Binding a Nanobody to a Bacterial Glutathione Peroxidase

A site that mixes exposed aromatic rings with open loop backbone poses two chemical problems at once: a binder has to cover nonpolar surface, and it has to replace the hydrogen bonds that polar groups lose when water is displaced. The target here, a glutathione peroxidase from Alphaproteobacteria, presented such a site across several loops and neighbouring helices.

Target sequence: MRQKHISRRIWLNGLIAIGIAQIIIGRAAMAGDQATGDAYQFEFAALDGGKLPLSAWRGHPILVVNTASFCGYTPQYRDLEALWKQYRDRGVIVLGVPSNDFGQQEPGSATEIKQFCETNYDVDFPLTEKYRVVGADAHPFYRWAAGVLGEGGAPRWNFHKYLIGANGQLAGTWPSGVRPTDKAITGEIDTALAGK

Starting nanobody (VHH): QWQLVESGGGLVQAGGSLRLSCTASGFTISTYAMAWYRQTAGNEREWVAFISFKGVTFYAKSVKGRFTISRDNAKNTVYLQMNSLKPEDTAVYYCATAVVVGDDGDEIHWGQGTPVTVSS

Structure prediction before any mutation:
């Protein structure tokens, strides 16, 4: 089945054009509400223990994807692993962020999630501990990304994708239905690599 | 066309055992994760157990050690073996699988349910 996706650039450009007057009023009055800095200010706890500061990957594009074990999109782990193997030697990082926020579809412990990913999909890209990814209690990275993108920028379901460019800035966003190996995503990854 | 049909529910005394079955038709379960949920009167359905297509299992804390989920792909069937049953296990039990329904979500495909009553 062919899925039609409006690219993030089209939506962002349309939102900017439509909301210029509202942005001017809101941004001027609430200068401190804008998301600030780059992605390198954030750190996750690793699923296996230890820390995953995004600054450890400074200069490298990072594809960040919130994941779940019991979801119709869960077979995308296979696509993420393929993308990881294709791009890791060229300096692209794939980072999976397990979350129970959508449909209660990630109920397992860190040990169970690790076993699931390894057994079913041979995952060897980095995984974080389980986090909230929407709302006030979301991990600061997710609050930052939603703030940069504005309304509609937070993940709406499992397997939402954000691309962080080599400069640490948000370079792309795609909903669950866009596979990690889709040309919309790999094209932006290739662009981010070329700009290193 | 996709159907999940649960069976094996009934009345059992506390401490007893039941084995629930869920047979799929219209699709094969071999590449799908399968789950059991349960629902008590007046409450939302709660997750009970999950089994991945390669057999990795997860359990809700309230049933861990007492319930075992398993699959038999040749029979297109998922099982829930329930041991050491307690009155709080009384519920309608549903078999489920997750199905993609567009760009920003999935849908849980449910069976019709099988009631389990555990008397004290």
């Amino acid at each position: 089945m062919r899925q039609k996706h409006i690219s993030r650039r089209i939506w962002l450009n349309g939102l900017i054009a439509i909301g210029i007057a509202q942005i001017i009023i809101g941004r001027a009055a609430m200068a401190g509400d804008q998301a600030t800095g780059d992605a390198y200010q954030f750190e996750f706890a690793a699923l296996d223990g230890g820390k995953l500061p995004l600054s450890a990957w400074r200069g490298h594009p990072i594809l960040v994807v919130n994941t779940a074990s019991f979801c119709g999109y869960t077979p995308q782990y296979r696509d993420l692993e393929a993308l990881w193997k294709q791009y890791r030697d060229r300096g692209v990082i794939v980072l999976g962020v397990p979350s129970n926020d959508f449909g209660q579809q990630e109920p397992g412990s860190a040990t169970e999630i690790k076993q699931f990913c390894e057994t079913n999909y041979d995952v060897d890209f980095p995984l974080t501990e389980k986090y909230r990814v929407v709302g006030a209690d979301a991990h600061p990275f997710y609050r930052w990304a939603a703030g940069v993108l504005g309304e509609g920028g937070a993940p709406r379901w499992n397997f939402h994708k954000y691309l962080i460019g080599a400069n640490g800035q948000l370079a792309g966003t795609w909903p669950s239905g866009v596979r990690p190996t889709d040309k919309a995503i790999t094209g932006e990854i290739d662009t981010a690599l070329a700009g290193k | 066309q996709w159907q999940l049909v649960e069976s094996g529910g009934g009345l059992v005394q506390a401490g007893g055992s039941l084995r629930l079955s869920c047979t799929a038709s219209g699709f094969t379960i071999s590449t799908y994760a399968m789950a059991w949920y349960r629902q008590t009167a007046g409450n939302e359905r709660e997750w009970v157990a999950f089994i991945s297509f390669k057999g990795v299992t997860f359990y809700a804390k309230s049933v861990k050690g007492r319930f075992t989920i398993s699959r038999d792909n040749a029979k297109n069937t998922v099982y829930l073996q329930m041991n050491s049953l307690k009155p709080e296990d009384t519920a309608v039990y549903y078999c489920a699988t997750a199905v993609v329904v567009g760009d920003d979500g999935d849908e849980i495909h449910w069976g019709q349910g099988t009631p389990v009553t555990v008397s004290s």

Every structure and every verdict on binding was computed, not measured. Residues are numbered sequentially along each chain, not by an antibody convention. Each round changed the best design so far, called the parent.

Round 1. Ala33Asn changed a CDR1 alanine that rested against target Phe70. The predicted call was that binding went up sharply, and this design became the parent. Asn33 kept the ring contact and added a hydrogen bond to the backbone of target Ser69, while CDR3 contacts shifted. A short amide probably suited this spot because it could satisfy loop backbone without crowding the ring.

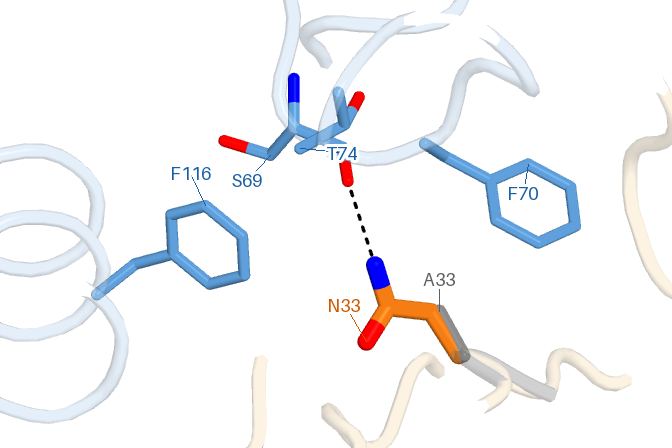
Ala33Asn is shown with the old side chain in gray, the new one in orange, and target residues, including Ser69 and Phe70, in blue. Only one of the repeated predictions is pictured each time, with dashes for its possible hydrogen bonds; the text counts only contacts that most of the models share.

Round 2. Phe58Arg/Asp106Ser altered two loops. In CDR2, Phe58 lay against target Ser69, Gly108, Glu112 and Phe116; in CDR3, Asp106 hydrogen-bonded to target Gln105, Trp157 and the Gly72 backbone. The variant was predicted to engage the target far less tightly than the parent. Arg58 formed a salt bridge with target Glu106 but left Phe116, and Ser106 kept only the Gly72 bond. Either loss could have been responsible.

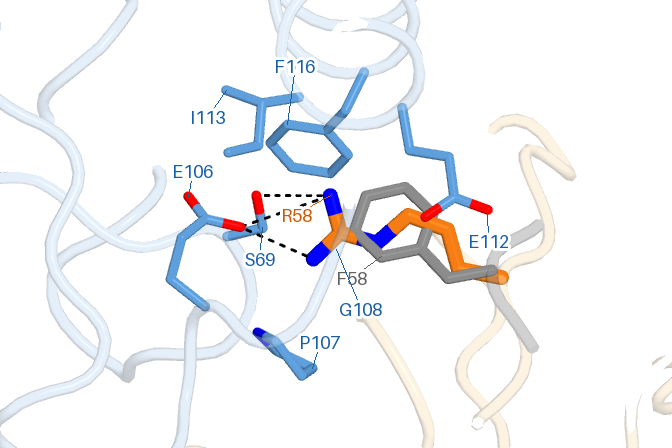
Phe58Arg is shown with target Ser69, Glu106, Glu112 and Phe116.

Round 3. Phe50Lys/Val56Leu changed two CDR2 residues: Phe50 touched target Ser69, Phe70 and Phe116, and Val56 touched target Gln115, Phe116 and Thr119. Modelling suggested that the pair might render the binder much less potent at binding. Lys50 retained only Phe70, Leu56 lost Thr119, and binder Ala35 and Tyr37 came away from Phe70. A charge in this nonpolar cluster was a plausible cause, although neither change was tested alone.

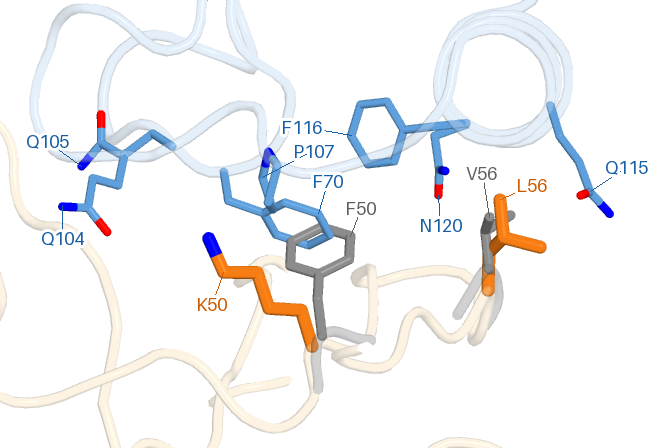
Phe50Lys/Val56Leu is shown with target Phe70, Pro107, Gln115 and Phe116.

Round 4. Tyr59Asn/Gly105Tyr replaced a CDR2 tyrosine that only grazed target Glu112 and a CDR3 glycine whose backbone hydrogen-bonded to target Tyr73. Our model estimated that the pair boosted binding, and both changes were carried forward. Asn59 remained peripheral, whereas Tyr105 kept the backbone bond, hydrogen-bonded to target Arg156 and leaned on Trp157. Binder Asp104 also reached target Pro175. Covering the tryptophan may have helped, but the credit could not be divided.

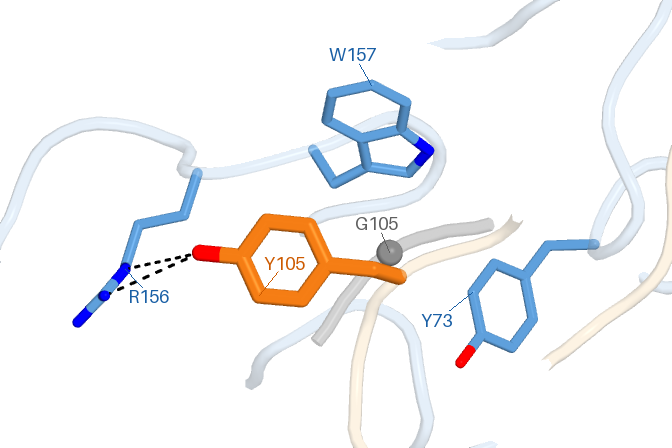
Gly105Tyr is shown with target Tyr73, Arg156 and Trp157.

Round 5. Val56Gln changed the valine lying on the target helix at Gln115, Phe116 and Thr119. The computed verdict was that binding went down. Gln56 hydrogen-bonded to target Asn120 and the Gln115 backbone but lost Phe116, and binder Lys54 lost its own backbone bond to Asn120. The new polar contacts apparently did not repay the packing and bonding they displaced.

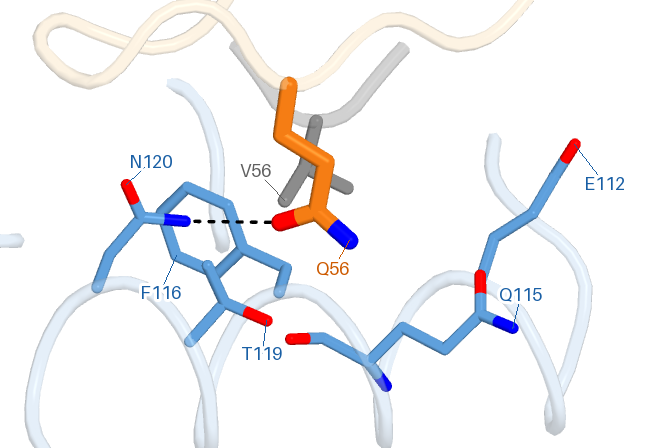
Val56Gln is shown with target Gln115, Phe116, Thr119 and Asn120.

Round 6. Phe58Leu/Asn59Leu replaced the ring spanning target Ser69, Gly108, Glu112 and Phe116, along with its neighbour at the fringe of Glu112. The binder bearing both leucines was expected to hold the target much less tightly than the parent. Leu58 reached only Glu112, and Leu59 stayed marginal. Leucine at 58 probably lacked the breadth of the ring, though the second change may have contributed.

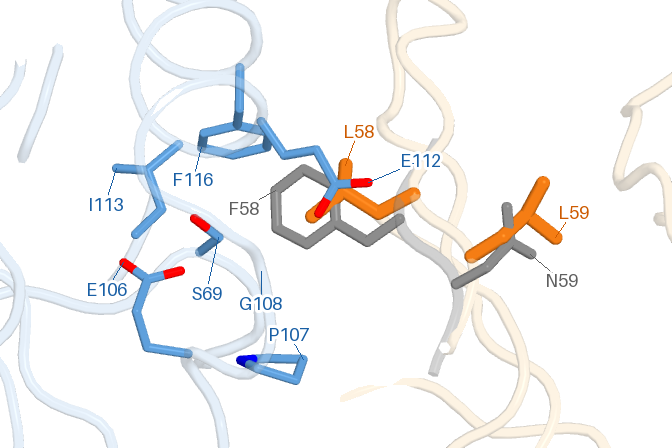
Phe58Leu/Asn59Leu is shown with target Ser69, Gly108, Glu112 and Phe116.

Round 7. Phe58Arg, now alone, removed the same ring from between the target's Ser69 loop and Phe116 helix. In the prediction, it rendered the binder far less potent at binding. Arg58 hydrogen-bonded to target Ser69 and the Glu112 backbone, paired with Glu106 and still touched Phe116, but binder Lys54 and Val56 lost contacts with the helix. A flexible, charged side chain, costly to strip of water, seemed a poor substitute for a flat hydrophobic one.

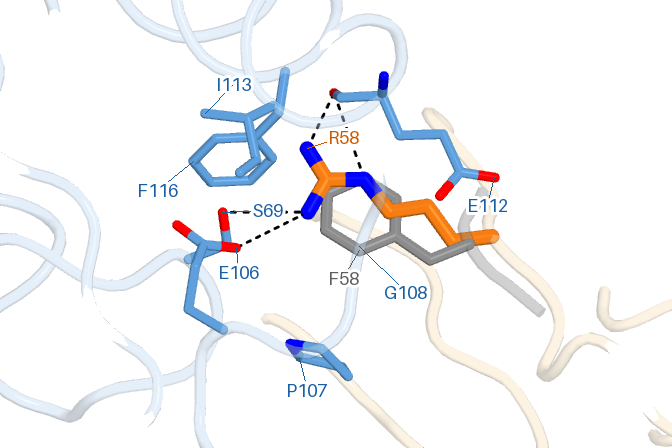
Phe58Arg is shown among target Ser69, Glu106, Glu112 and Phe116.

Round 8. Phe50Ile/Tyr105Arg exchanged two binder aromatics: Phe50, against target Ser69, Phe70 and Phe116, and Tyr105, against target Tyr73, Arg156 and Trp157. Our model estimated that binding improved, and the pair entered the parent. Ile50 contacted target Phe70 and Pro107. Arg105 gave up the Arg156 bond but kept the other contacts, and the backbone of binder Gly102 bonded to Tyr73. Isoleucine may have fitted the nonpolar cluster better while arginine's long chain still covered the tryptophan, but neither effect was isolated.

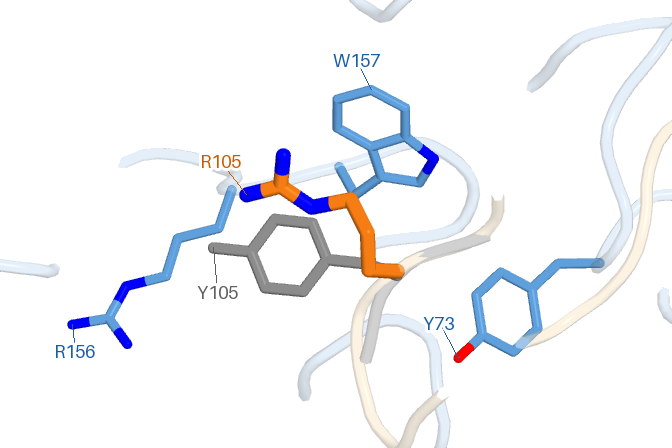
Tyr105Arg is shown with target Tyr73, Arg156 and Trp157.

Round 9. Ile50Met/Ser52Asn changed the isoleucine on target Phe70 and Pro107 and a CDR2 serine that touched target Phe116 and hydrogen-bonded to Asn120. The call was that predicted binding fell steeply. The complex could not be modelled reliably, so no new contacts could be assigned. Crowding at the small serine's position was one possibility.

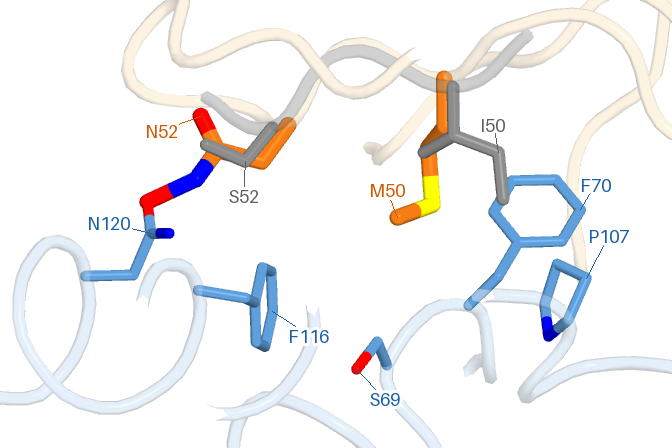
Ile50Met/Ser52Asn is shown with target Phe70, Pro107, Phe116 and Asn120.

Round 10. Phe58Tyr added a hydroxyl to the ring set against target Ser69, Gly108, Glu112 and Phe116. This binder was predicted to engage the target less tightly than the parent. Tyr58 kept all those contacts and gained a hydrogen bond to Ser69, so the contacts did not explain the decline. Burying the hydroxyl may have cost more than its bond returned.

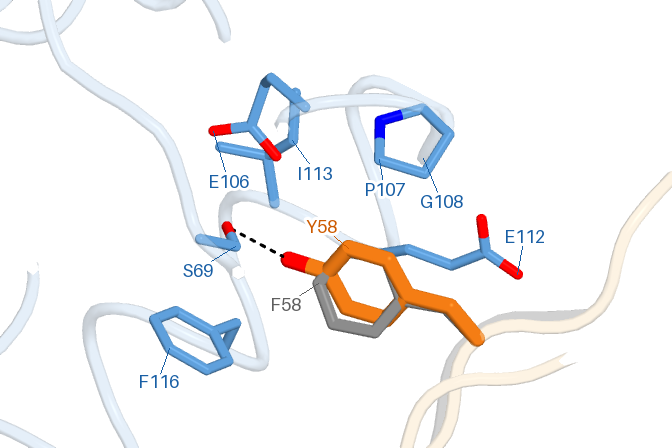
Phe58Tyr is shown with target Ser69, Gly108, Glu112 and Phe116.

Round 11. Ile108Tyr changed a CDR3 residue that flanked target Phe70. The calculation suggested that it might make the binder less potent at binding. Tyr108 still met Phe70 and hydrogen-bonded to target Gln105, but binder Tyr37 and Ala98 lost contact with Phe70. The larger side chain probably disturbed the pocket around that ring.

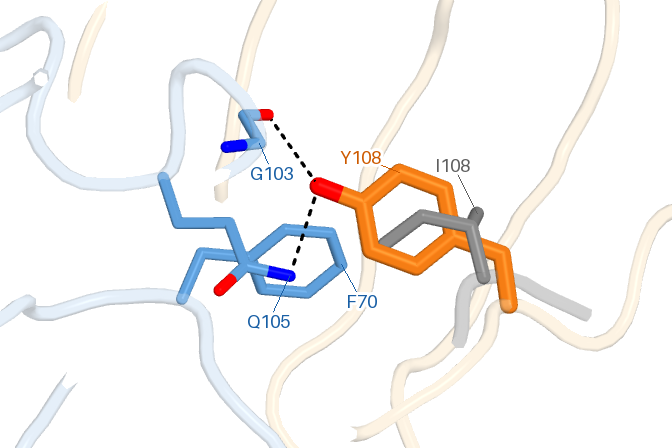
Ile108Tyr is shown with target Phe70, Gly103 and Gln105.

Round 12. Ala98Gly removed a CDR3 methyl group that sat against target Phe70 and Cys71. Our model estimated that this greatly diminished binding. Gly98 merely brushed target Phe70 and Gly72. The change likely left a gap beside the ring, and glycine may also have loosened the base of the binder's loop.

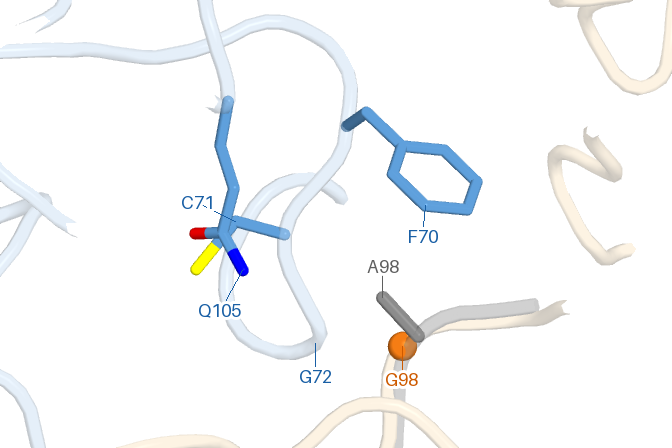
Ala98Gly is shown with target Phe70, Cys71 and Gly72.

Round 13. Asn59Tyr/Asp106Ser changed an asparagine whose backbone by then bonded to target Glu112, and the aspartate bonded to target Gly72, Gln105 and Trp157. The prediction was that binding went down. Tyr59 scarcely reached Glu112. Ser106 touched target Tyr73 and Trp157 but kept only the hydrogen bond to Gly72, and nearby CDR3 residues lost contacts too. Aspartate may have organized the loop, although its replacement was never tested alone.

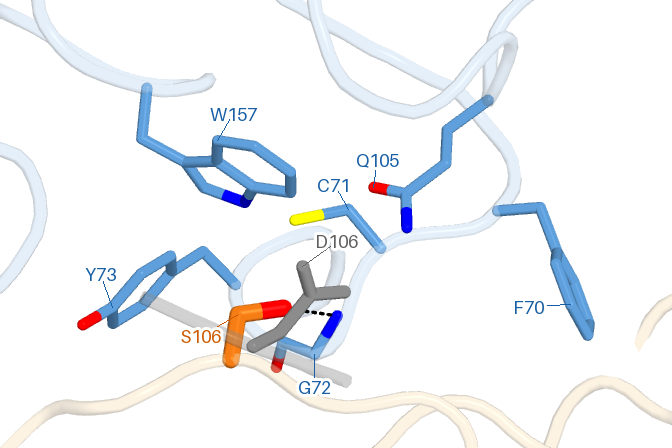
Asp106Ser is shown with target Gly72, Tyr73, Gln105 and Trp157.

Round 14. Asp103Glu lengthened a CDR3 residue whose backbone hydrogen-bonded to target Tyr73 and Gly177. The variant was predicted to bind about as tightly as the parent, which was retained. Glu103 made the same bonds, presumably because main-chain contacts were indifferent to an extra methylene in the side chain.

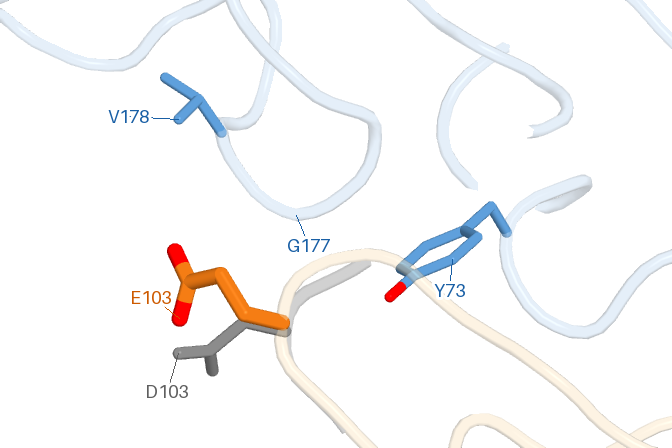
Asp103Glu is shown with target Tyr73, Gly177 and Val178.

Round 15. Asn59Gly removed the side chain from the residue whose backbone bonded to target Glu112. As modelled, it left the binder about equally potent at binding, and the parent kept Asn59. Gly59 made only glancing contact with Glu112, suggesting that neither the amide nor that backbone bond contributed much.

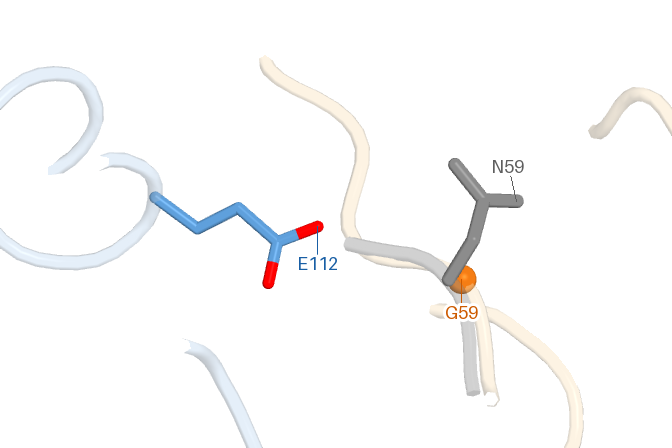
Asn59Gly is shown with target Glu112.

Round 16. Ser52Glu/Lys54Asn changed two CDR2 residues that hydrogen-bonded to target Asn120, with Ser52 also touching target Phe116 and Lys54 touching Thr119. Our model estimated that the pair severely weakened binding. No dependable bound arrangement emerged, leaving the cause uncertain. As in round 9, a larger residue at 52 may have fitted poorly against the helix.

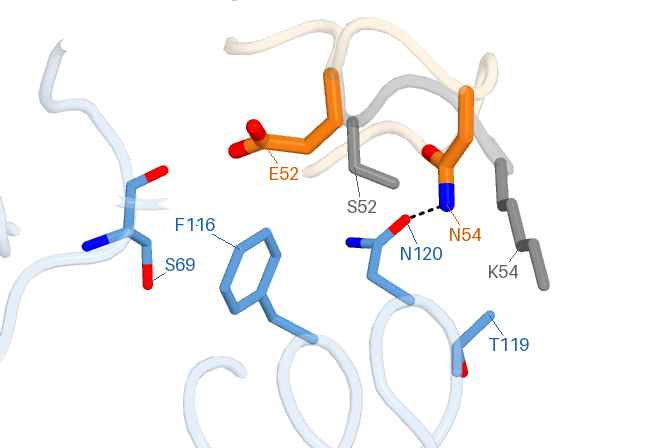
Ser52Glu/Lys54Asn is shown with target Phe116, Thr119 and Asn120.

Round 17. Val56Gln was tried in the newer parent, where valine still lay on target Gln115, Phe116 and Thr119. The computed call was that binding dropped sharply. Gln56 again lost Phe116, this time without gaining hydrogen bonds. Binder Lys54 lost its bond to target Asn120, and binder Asn33 its bond to target Ser69. Both glutamine rounds suggested that a compact nonpolar residue here helped its neighbours stay seated.

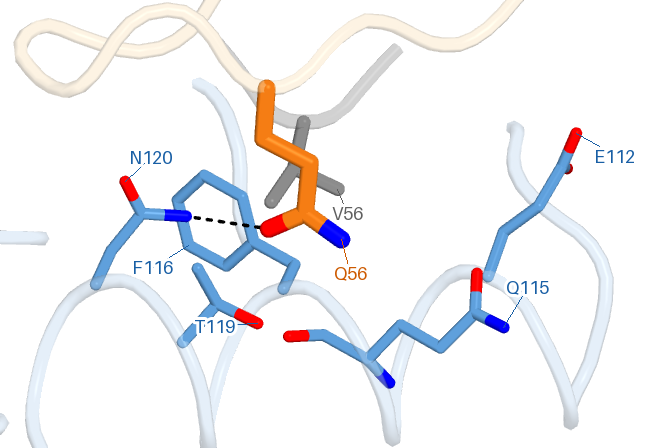
Val56Gln is shown beside target Gln115, Phe116, Thr119 and Asn120.

Round 18. Thr97Ser/Val99Ile changed CDR3 residues that only skimmed target Phe70 and Gly72, respectively. The binder bearing them was expected to engage the target less tightly than the parent. Both new residues stayed marginal, so the contacts offered no explanation. An effect on loop shape around binder Ala98 was conceivable.

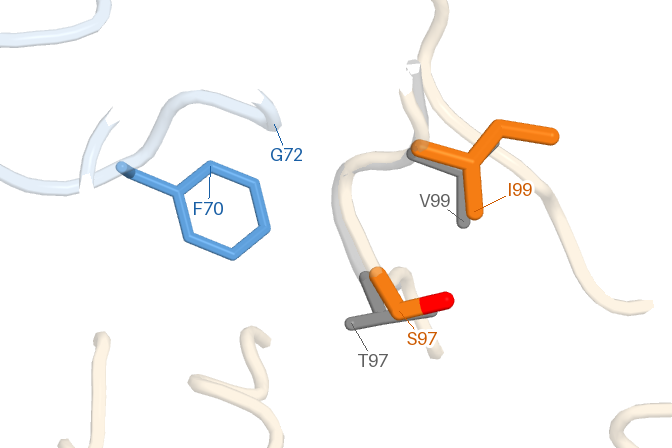
Thr97Ser/Val99Ile is shown with target Phe70 and Gly72.

The best design overall was the parent from round 8. It differed from the start by Ala33Asn/Phe50Ile/Tyr59Asn/Gly105Arg and was predicted to bind far better, with a confidently modelled interface.

Final sequence: QWQLVESGGGLVQAGGSLRLSCTASGFTISTYNMAWYRQTAGNEREWVAIISFKGVTFNAKSVKGRFTISRDNAKNTVYLQMNSLKPEDTAVYYCATAVVVGDDRDEIHWGQGTPVTVSS

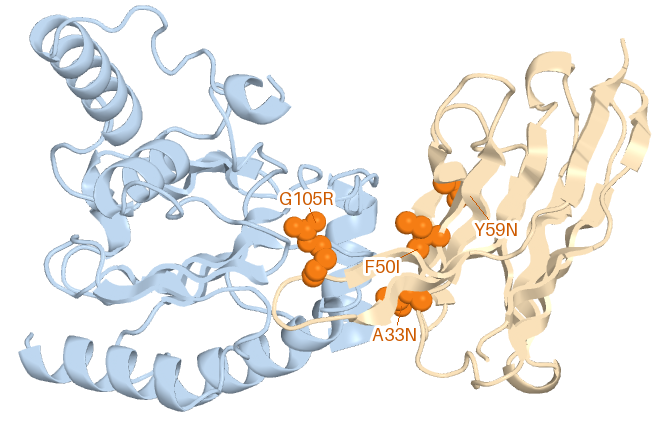
The whole final complex is shown with the target in pale blue, the binder in pale orange, and the side chains that differ from the start as orange spheres.

The predictions favored, first, a snug and mostly nonpolar pocket around target Phe70, built from binder Ala35, Tyr37, Ile50, Ala98 and Ile108. At its edge, binder Asn33 bonded to target backbone and gave the only gain traced to a single change. Second, they favored hydrophobic cover for the target helix around Phe116, with phenylalanine at binder position 58, valine at 56 and, less certainly, a small serine at 52 bonding to target Asn120. Third, they favored a CDR3 that offered backbone hydrogen bonds to target Tyr73 and Gly177 and, on the evidence of paired changes, kept aspartate at 106 and placed a large side chain at 105 against target Trp157. Binder position 59 tolerated glycine, and 103 tolerated glutamate.

The predictions argued against shrinking binder Ala98, enlarging Ile108 to tyrosine, or making positions 56 and 58 more polar, and more tentatively against a charge at 50 or added bulk at 52. New hydrogen bonds and salt bridges generally failed to improve predicted binding when they came at the expense of close packing around the target's aromatic rings.